Researcher: The target is a PucR C-terminal helix-turn-helix domain-containing protein from Streptomyces, possibly just one domain of it.

Target sequence: MLDYDERRGTELIATLDAYFVNGASLTRTKETLHIHVNTVVQRLERIGRLLGKDWNSPARSLEIQLALRLHHLARRL

The binder is an 80-residue minibinder, starting from: SKAFFKALLAVIRKMREIAEDEKNTELAEELTKLAKLLRKARGRLTEKIKRLAVSVFSKFAEINPAVRDDVEELIRIFQQ

In silico complex, binder last:
């Protein structure tokens, strides 16, 4: 049985990737993901609940970007 | 953070396994040294750890072109 949290995690990771790649632009992020901007906002709010309210601060976002790069690299190794 | 530390150690472990499979014992030993230093520093990225990581990851990227771009992106973030 597929884990609902795994699918949610995949969506959140993809949203976070698109967000950082697009320079924290909600408009470009929604265009990249082909979803409504309200869905992007909902997902970013969920990210804040999981990672902490300061996730988008300069210091925290650098750590999160590193973790995302490591996650993707680990999958390709 | 704990998630970052765990993810970094997992990547280093996989790179070490690949280096061992390729009979590159020198690179495998450097990856082991990097993992030990990172554990000793409790995941903190000291200047010594950053310099070794850049050196070792650069060598890995050179001999593993399928992941070169991903590894170079990681290197750039370490150099910030």
């Amino acid at each position: 049985m597929l884990d609902y949290d795994e699918r949610r995690g995949t969506e959140l990771i993809a949203t976070l990737d698109a967000y950082f790649v697009n320079g924290a632009s909600l408009t470009r992020t929604k265009e990249t993901l082909h979803i409504h901007v309200n869905t992007v906002v909902q997902r970013l709010e969920r990210i804040g609940r999981l990672l902490g309210k300061d996730w988008n601060s300069p210091a925290r976002s650098l750590e999160i970007q590193l973790a995302l790069r490591l996650h993707h690299l680990a999958r390709r190794l | 953070s704990k998630a970052f530390f765990k993810a970094l150690l997992a990547v280093i472990r996989k790179m070490r396994e690949i280096a061992e499979d390729e009979k590159n014992t020198e690179l495998a030993e450097e990856l082991t040294k990097l993992a030990k230093l990172l554990r000793k520093a409790r995941g903190r990225l000291t200047e010594k750890i950053k310099r070794l990581a850049v050196s070792v990851f650069s060598k890995f990227a050179e001999i593993n072109p399928a992941v070169r771009d991903d590894v170079e992106e990681l290197i750039r973030i370490f150099q910030q």

How does it sit?

Modeller: All structures and binding effects here are computed, not measured. Binder helices 1 and 4 lie against the target's last helix. The binder's Phe4, Ala7, Leu8, Val11, Leu74, Ile77 and Phe78 cover target Leu66 and Leu70. Farther along, its Val11, Ile18, Phe60, Val67 and Val71 surround target Leu73 and Leu77. Binder Asp70 forms a salt bridge with target Arg76.

Researcher: What do Ala66Leu and Asp70His do to the binder?

Modeller: Predicted binding is about the same, so the starting design remains the parent sequence, the best so far. The loop at 66 loses its backbone hydrogen bond to target Arg76, and His70 trades the salt bridge for contact with target His72, Leu73 and Arg76. A new bridge from binder Glu73 to target Arg69 may compensate.

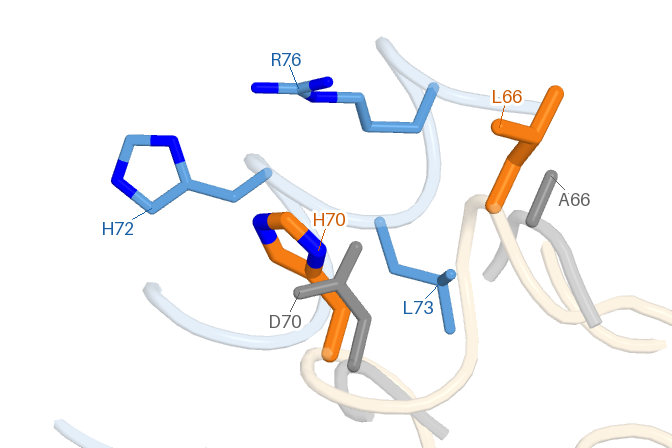
Asp70His and Ala66Leu near target His72, Leu73 and Arg76, with old side chains gray, new ones orange and target residues blue. Only one of the repeated predictions is pictured each time, with dashes for its possible hydrogen bonds; some don't hold up in repeat predictions, and the text doesn't count them.

Researcher: And Ile49Leu with Gln79Asn?

Modeller: No real change is predicted, and neither is kept. These conservative swaps, in helices 3 and 4, make no lasting contact with the target.

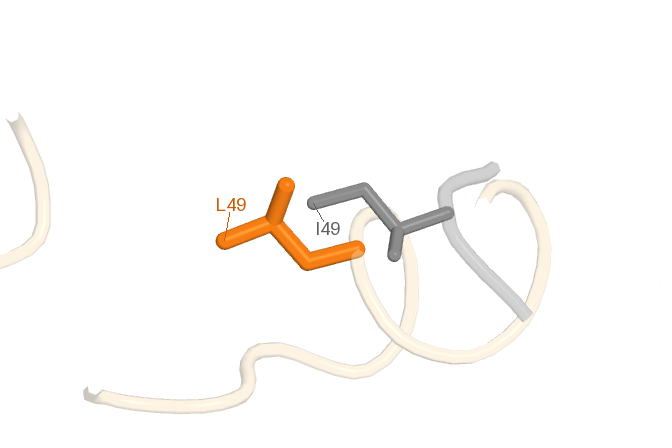
Ile49Leu, with no target residue near enough to draw.

Researcher: How about Met15Gln and Leu74His?

Modeller: This candidate is predicted to bind worse and is dropped. Met15 grazes target Leu73 and Leu77, while Leu74 rests against target Leu70. Polar replacements plausibly suit those leucines poorly, but the candidate has no reliable placement to show new contacts.

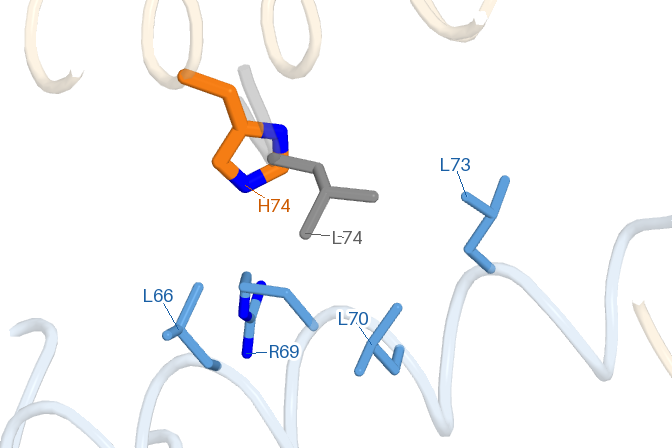
Leu74His, overlaid on the parent's pose, with target Leu66, Arg69, Leu70 and Leu73.

Researcher: What about Ser1Gln, Met15Pro and Ala66Gln?

Modeller: They are predicted to bind worse, so the parent sequence stays. Ser1's light touch on target Glu63 and Ala66's bond to target Arg76 cannot be followed, because the new pose is uncertain. Proline in mid-helix breaks backbone hydrogen bonding, making Pro15 a suspect, though it isn't isolated.

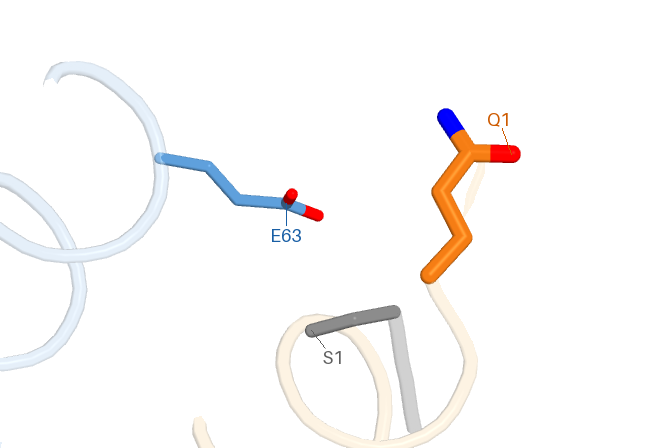
Ser1Gln beside target Glu63.

Researcher: Suppose the edits are Ser1Tyr, Met15Leu and Asp70Tyr.

Modeller: That combination is also predicted to bind worse and is set aside. Tyrosine lacks the charge that pairs Asp70 with target Arg76, but histidine was tolerated there, so charge alone is an unlikely explanation. With no dependable pose, the cause stays open.

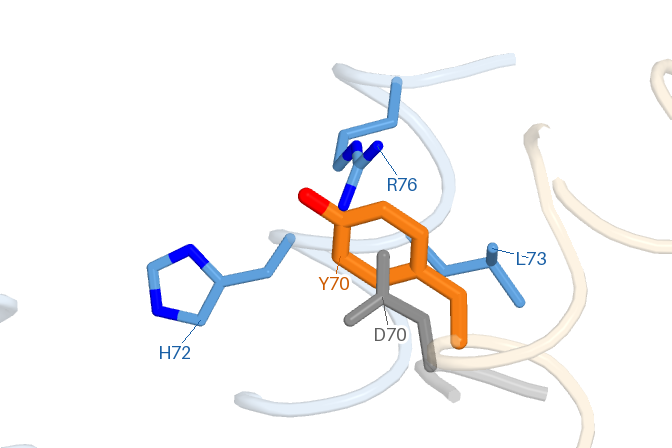
Asp70Tyr, overlaid on the parent's pose, with target His72, Leu73 and Arg76.

Researcher: And Met15Trp with Asp70Trp?

Modeller: The pair is predicted to bind worse and is discarded. Both positions lie near target Leu73, where such large rings might crowd the interface or the binder's own helices. That is only inference, since no clear binding arrangement emerges.

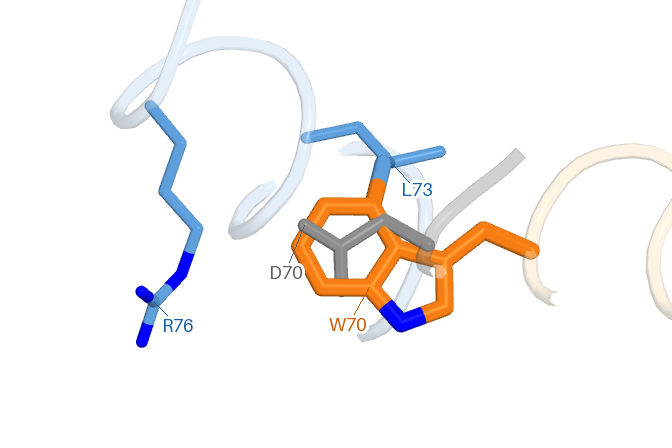
Asp70Trp near target Leu73 and Arg76.

Researcher: What happens with Phe4Lys, Leu74Arg and Ile77Met?

Modeller: The candidate is predicted to bind worse, leaving the parent sequence unchanged. The original residues cover target Leu66 and Leu70, with Ile77 also meeting target Arg69. The new placement is unreliable, but burying lysine and arginine against leucines would probably be costly.

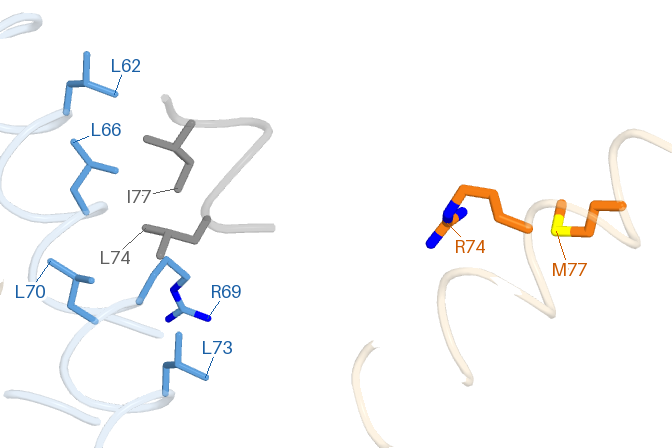
Leu74Arg and Ile77Met, overlaid on the parent's pose, with target Leu62, Leu66, Arg69, Leu70 and Leu73.

Researcher: What does Phe78Leu do?

Modeller: It is predicted to bind far better and becomes the parent sequence. Leu78, in helix 4, touches target Leu66 just as the phenylalanine did. Meanwhile target Glu63 gains a hydrogen bond from the binder's Ser1 backbone and contact with its Phe4. The smaller side chain, still hydrophobic, may let this end of the binder settle more closely.

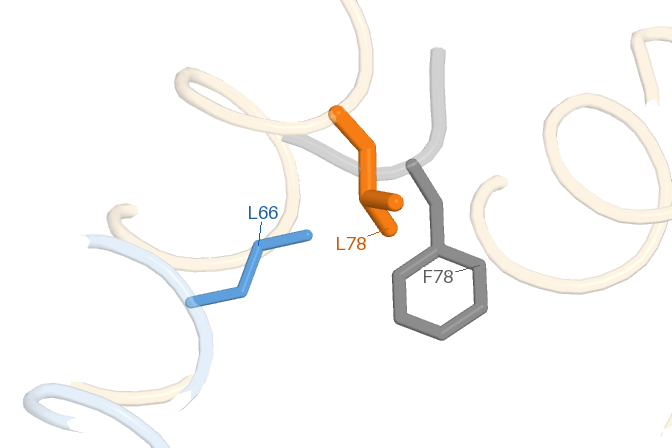
Phe78Leu beside target Leu66.

Researcher: How do Lys14Gln and Ile77Val fare?

Modeller: Together they are predicted to bind better, and both are carried forward. Gln14 stays against target Leu77 but lacks the lysine's hydrogen bond to the backbone of target Ala74. Val77 keeps the isoleucine's contacts with target Gln65, Leu66 and Arg69. Binder Asp70 now reaches target Leu73, and binder Gln80 hydrogen-bonds to target Gln65. A closer fit of helix 4 is plausible, but neither edit can take sole credit.

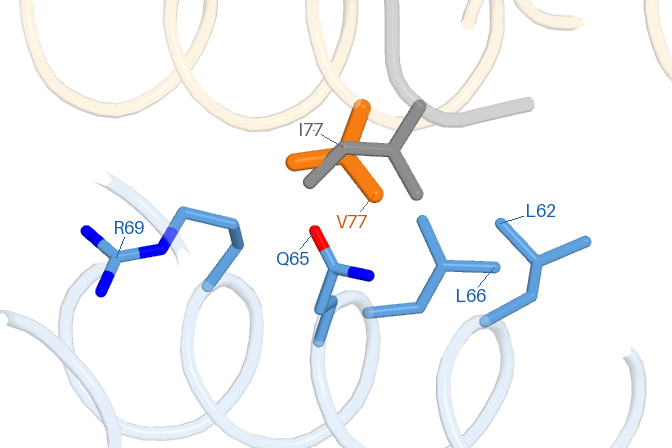
Ile77Val among target Leu62, Gln65, Leu66 and Arg69.

Researcher: And Asp70Glu?

Modeller: Predicted binding hardly moves, so it isn't adopted. Glutamate keeps the contact with target Leu73 and the salt bridge to target Arg76, and its longer chain also lies along that arginine. Either acid seems to serve.

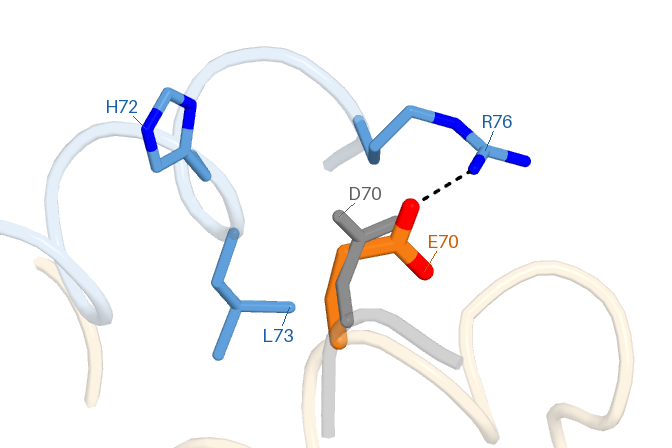
Asp70Glu with target His72, Leu73 and Arg76.

Researcher: What if Asp70Glu comes with Ala3Met and Ala7Pro?

Modeller: That candidate is predicted to bind better and becomes the parent sequence. Ala3 had no lasting contact, whereas Met3 reaches target Glu63, Ile64 and Ala67. Pro7 firms up alanine's faint contact with target Leu70, and sits early in helix 1, where proline is more easily accommodated. Binder Ser1 loses its hydrogen bond, and Phe4 leaves target Leu70. Glu70 behaves as it did alone, so the gain probably comes from position 3, position 7 or both.

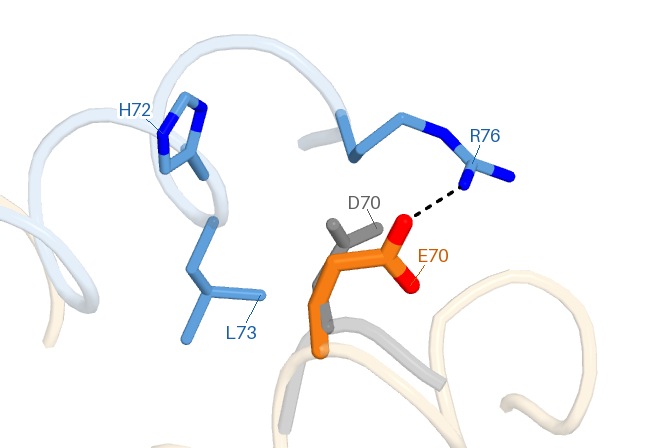
Asp70Glu beside target His72, Leu73 and Arg76.

Researcher: What about Met3Lys, Gln14Met and Gln80Ile?

Modeller: These are predicted to bind worse and aren't kept. Lys3 gives up methionine's contacts and only brushes target Arg60, a like charge. Met14 adds contact with target Ala74, and Ile80 meets target Leu62. Losing the hydrophobic fit at position 3 may outweigh those additions.

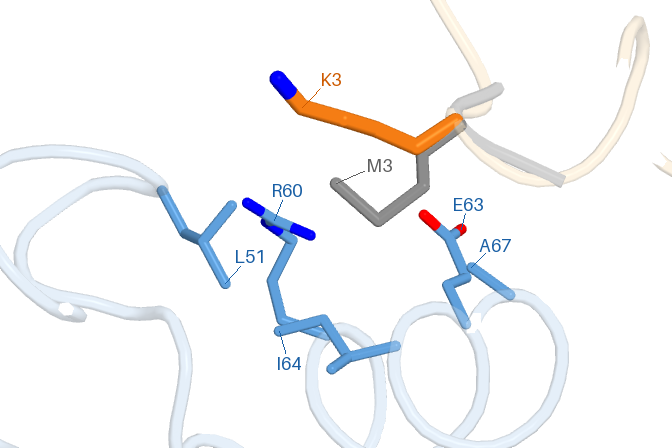
Met3Lys with target Leu51, Arg60, Glu63, Ile64 and Ala67.

Researcher: And Lys6Glu with Gln79Asn?

Modeller: Binding is predicted to be much the same, and the parent sequence stands. Neither position engages the target before or after, which probably explains why even a charge reversal matters little.

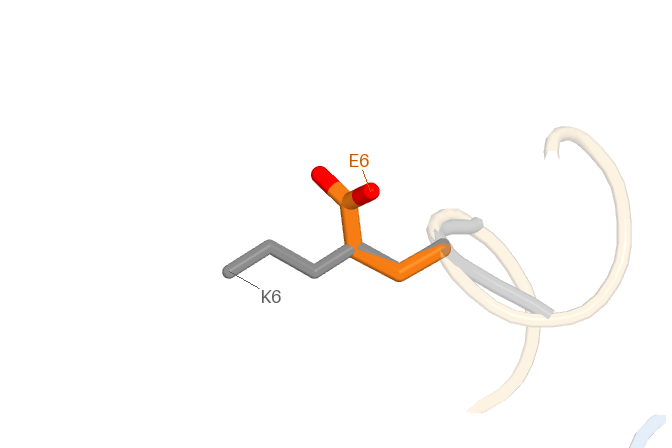
Lys6Glu, with no target residue within drawing range.

Researcher: How about Lys2Pro and Met15Ile?

Modeller: They make little predicted difference and are left out. Pro2 and Ile15 turn glancing contacts into firmer ones, with target Glu63 and Leu77 respectively, while binder Val67 loses target Leu77. So position 15 can change here without a net cost, and the earlier candidates edited there don't establish a need for methionine.

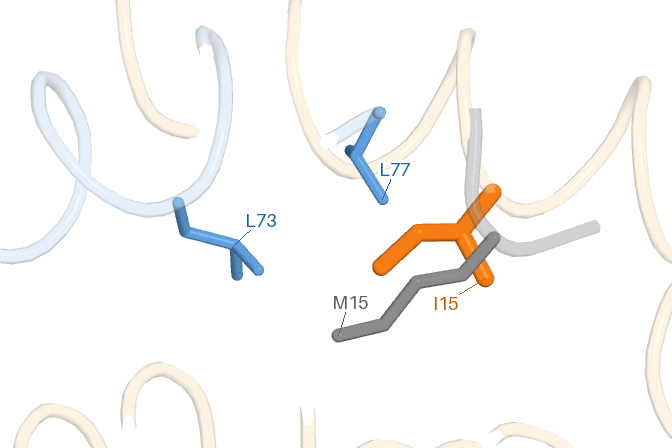
Met15Ile near target Leu73 and Leu77.

Researcher: What do Glu47Lys, Leu52Arg and Val54Thr do?

Modeller: The prediction is essentially level, so none is retained. These helix 3 positions stay clear of the target, and their new charge and polarity apparently have little bearing on it.

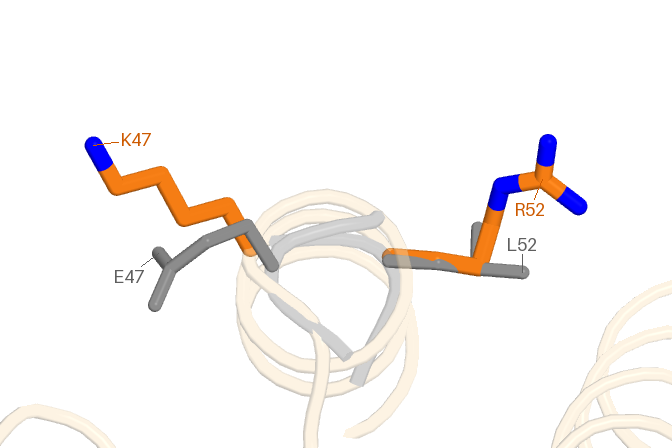
Glu47Lys and Leu52Arg, with no target residue close enough to show.

Researcher: And Ile18Phe?

Modeller: It leaves predicted binding about even and isn't taken up. Ile18 touches target Leu77, whereas the ring finds no lasting partner. Binder Lys2 gains contact with target Glu63, but it may simply be that the contact at 18 is dispensable.

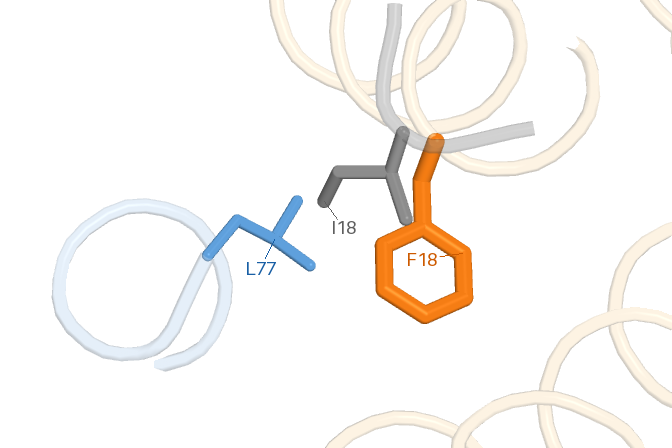
Ile18Phe near target Leu77.

Researcher: What happens with Leu8Met, Val71Met and Leu78Arg?

Modeller: This candidate is predicted to bind far worse and is rejected. The binder shifts. Arg78 abandons target Leu66 to lie against target Leu62 and hydrogen-bond with target Ser61 and Gln65. Met71 loses valine's hold on target Leu73, and binder Met3 slides off target Ile64 and Ala67. Met8 keeps target Leu70 and adds Ala67. The new contacts seem a poor exchange for the hydrophobic ones lost, though no edit is isolated.

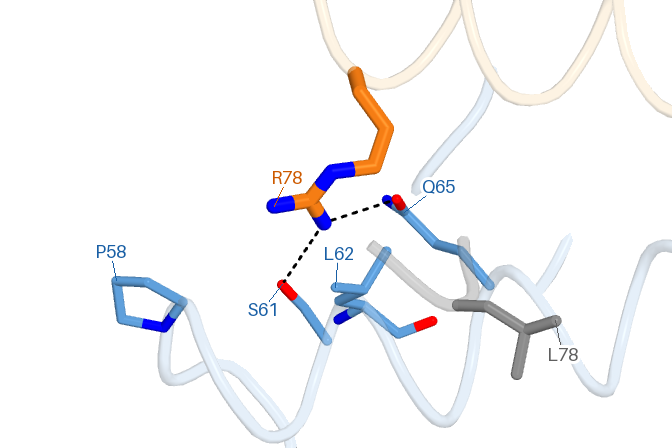
Leu78Arg, with the old binder overlaid on the new pose, near target Pro58, Ser61, Leu62 and Gln65.

Researcher: And Ile18Glu, Phe60Met and Val77Ile?

Modeller: The trio is predicted to bind worse, so the parent sequence holds. Ile18 and Phe60 both cover target Leu77, but Glu18 only skims it and Met60 loses it. Binder Ile77 meets the same target residues as valine. Uncovering the leucine beside a new charge may be the cost, though the extra bulk at 77 could contribute.

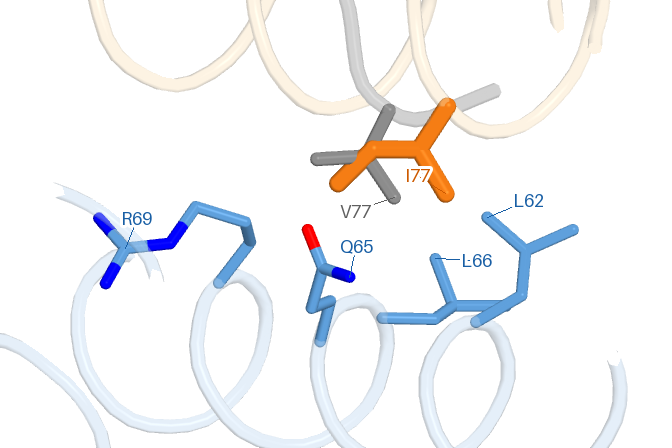
Val77Ile among target Leu62, Gln65, Leu66 and Arg69.

Researcher: What about Ala66Ser?

Modeller: No appreciable change is predicted, and alanine stays. This loop residue bonds to target Arg76 through its backbone, which serine does equally well.

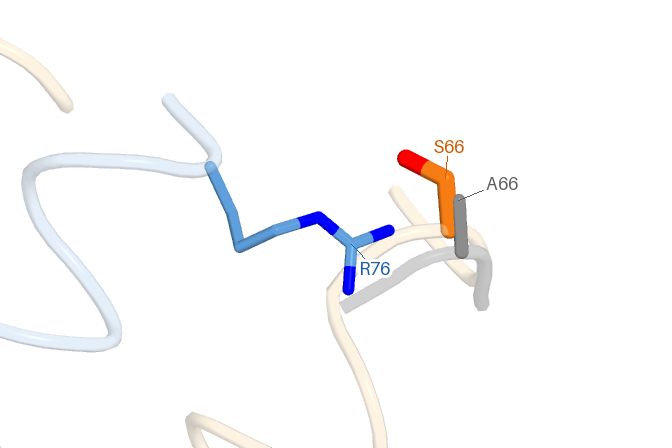
Ala66Ser beside target Arg76.

Researcher: Which design comes out best overall?

Modeller: The one carrying Ala3Met, Ala7Pro, Lys14Gln, Asp70Glu, Ile77Val and Phe78Leu. It is predicted to bind far better than the start, with a confidently modelled interface.

Its sequence is: SKMFFKPLLAVIRQMREIAEDEKNTELAEELTKLAKLLRKARGRLTEKIKRLAVSVFSKFAEINPAVRDEVEELIRVLQQ

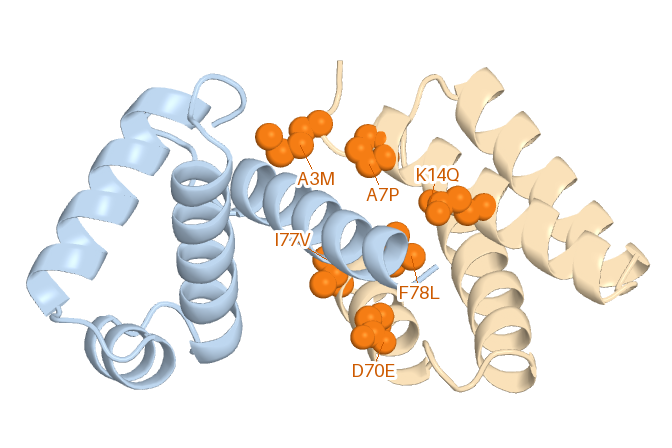
The whole final complex, with the target pale blue, the binder pale orange and side chains that differ from the start as orange spheres.

Researcher: So what does this target want from a binder?

Modeller: The predictions favor hydrophobic cover along its last helix. Against target Leu66, they prefer leucine to phenylalanine at binder position 78, the clearest single gain, alongside Phe4 and Val77. Binder Pro7, Leu8, Val11 and Leu74 cover target Leu70, Val71 meets target Leu73, and Gln14, Ile18, Phe60 and Val67 surround target Leu77. A flexible nonpolar residue like Met3 extends the interface to target Ile64 and Ala67. Either acid at binder position 70 pairs with target Arg76, which also bonds to the backbone at binder position 66.

The predictions argue against charged or polar residues at binder positions 3, 4, 74 and 78, proline at 15, and large aromatics at 15 and 70, though each warning comes from combined edits. Changes away from the interface offer little predicted benefit, and extra contacts are no guarantee of a gain when they displace the cover over the target's leucines.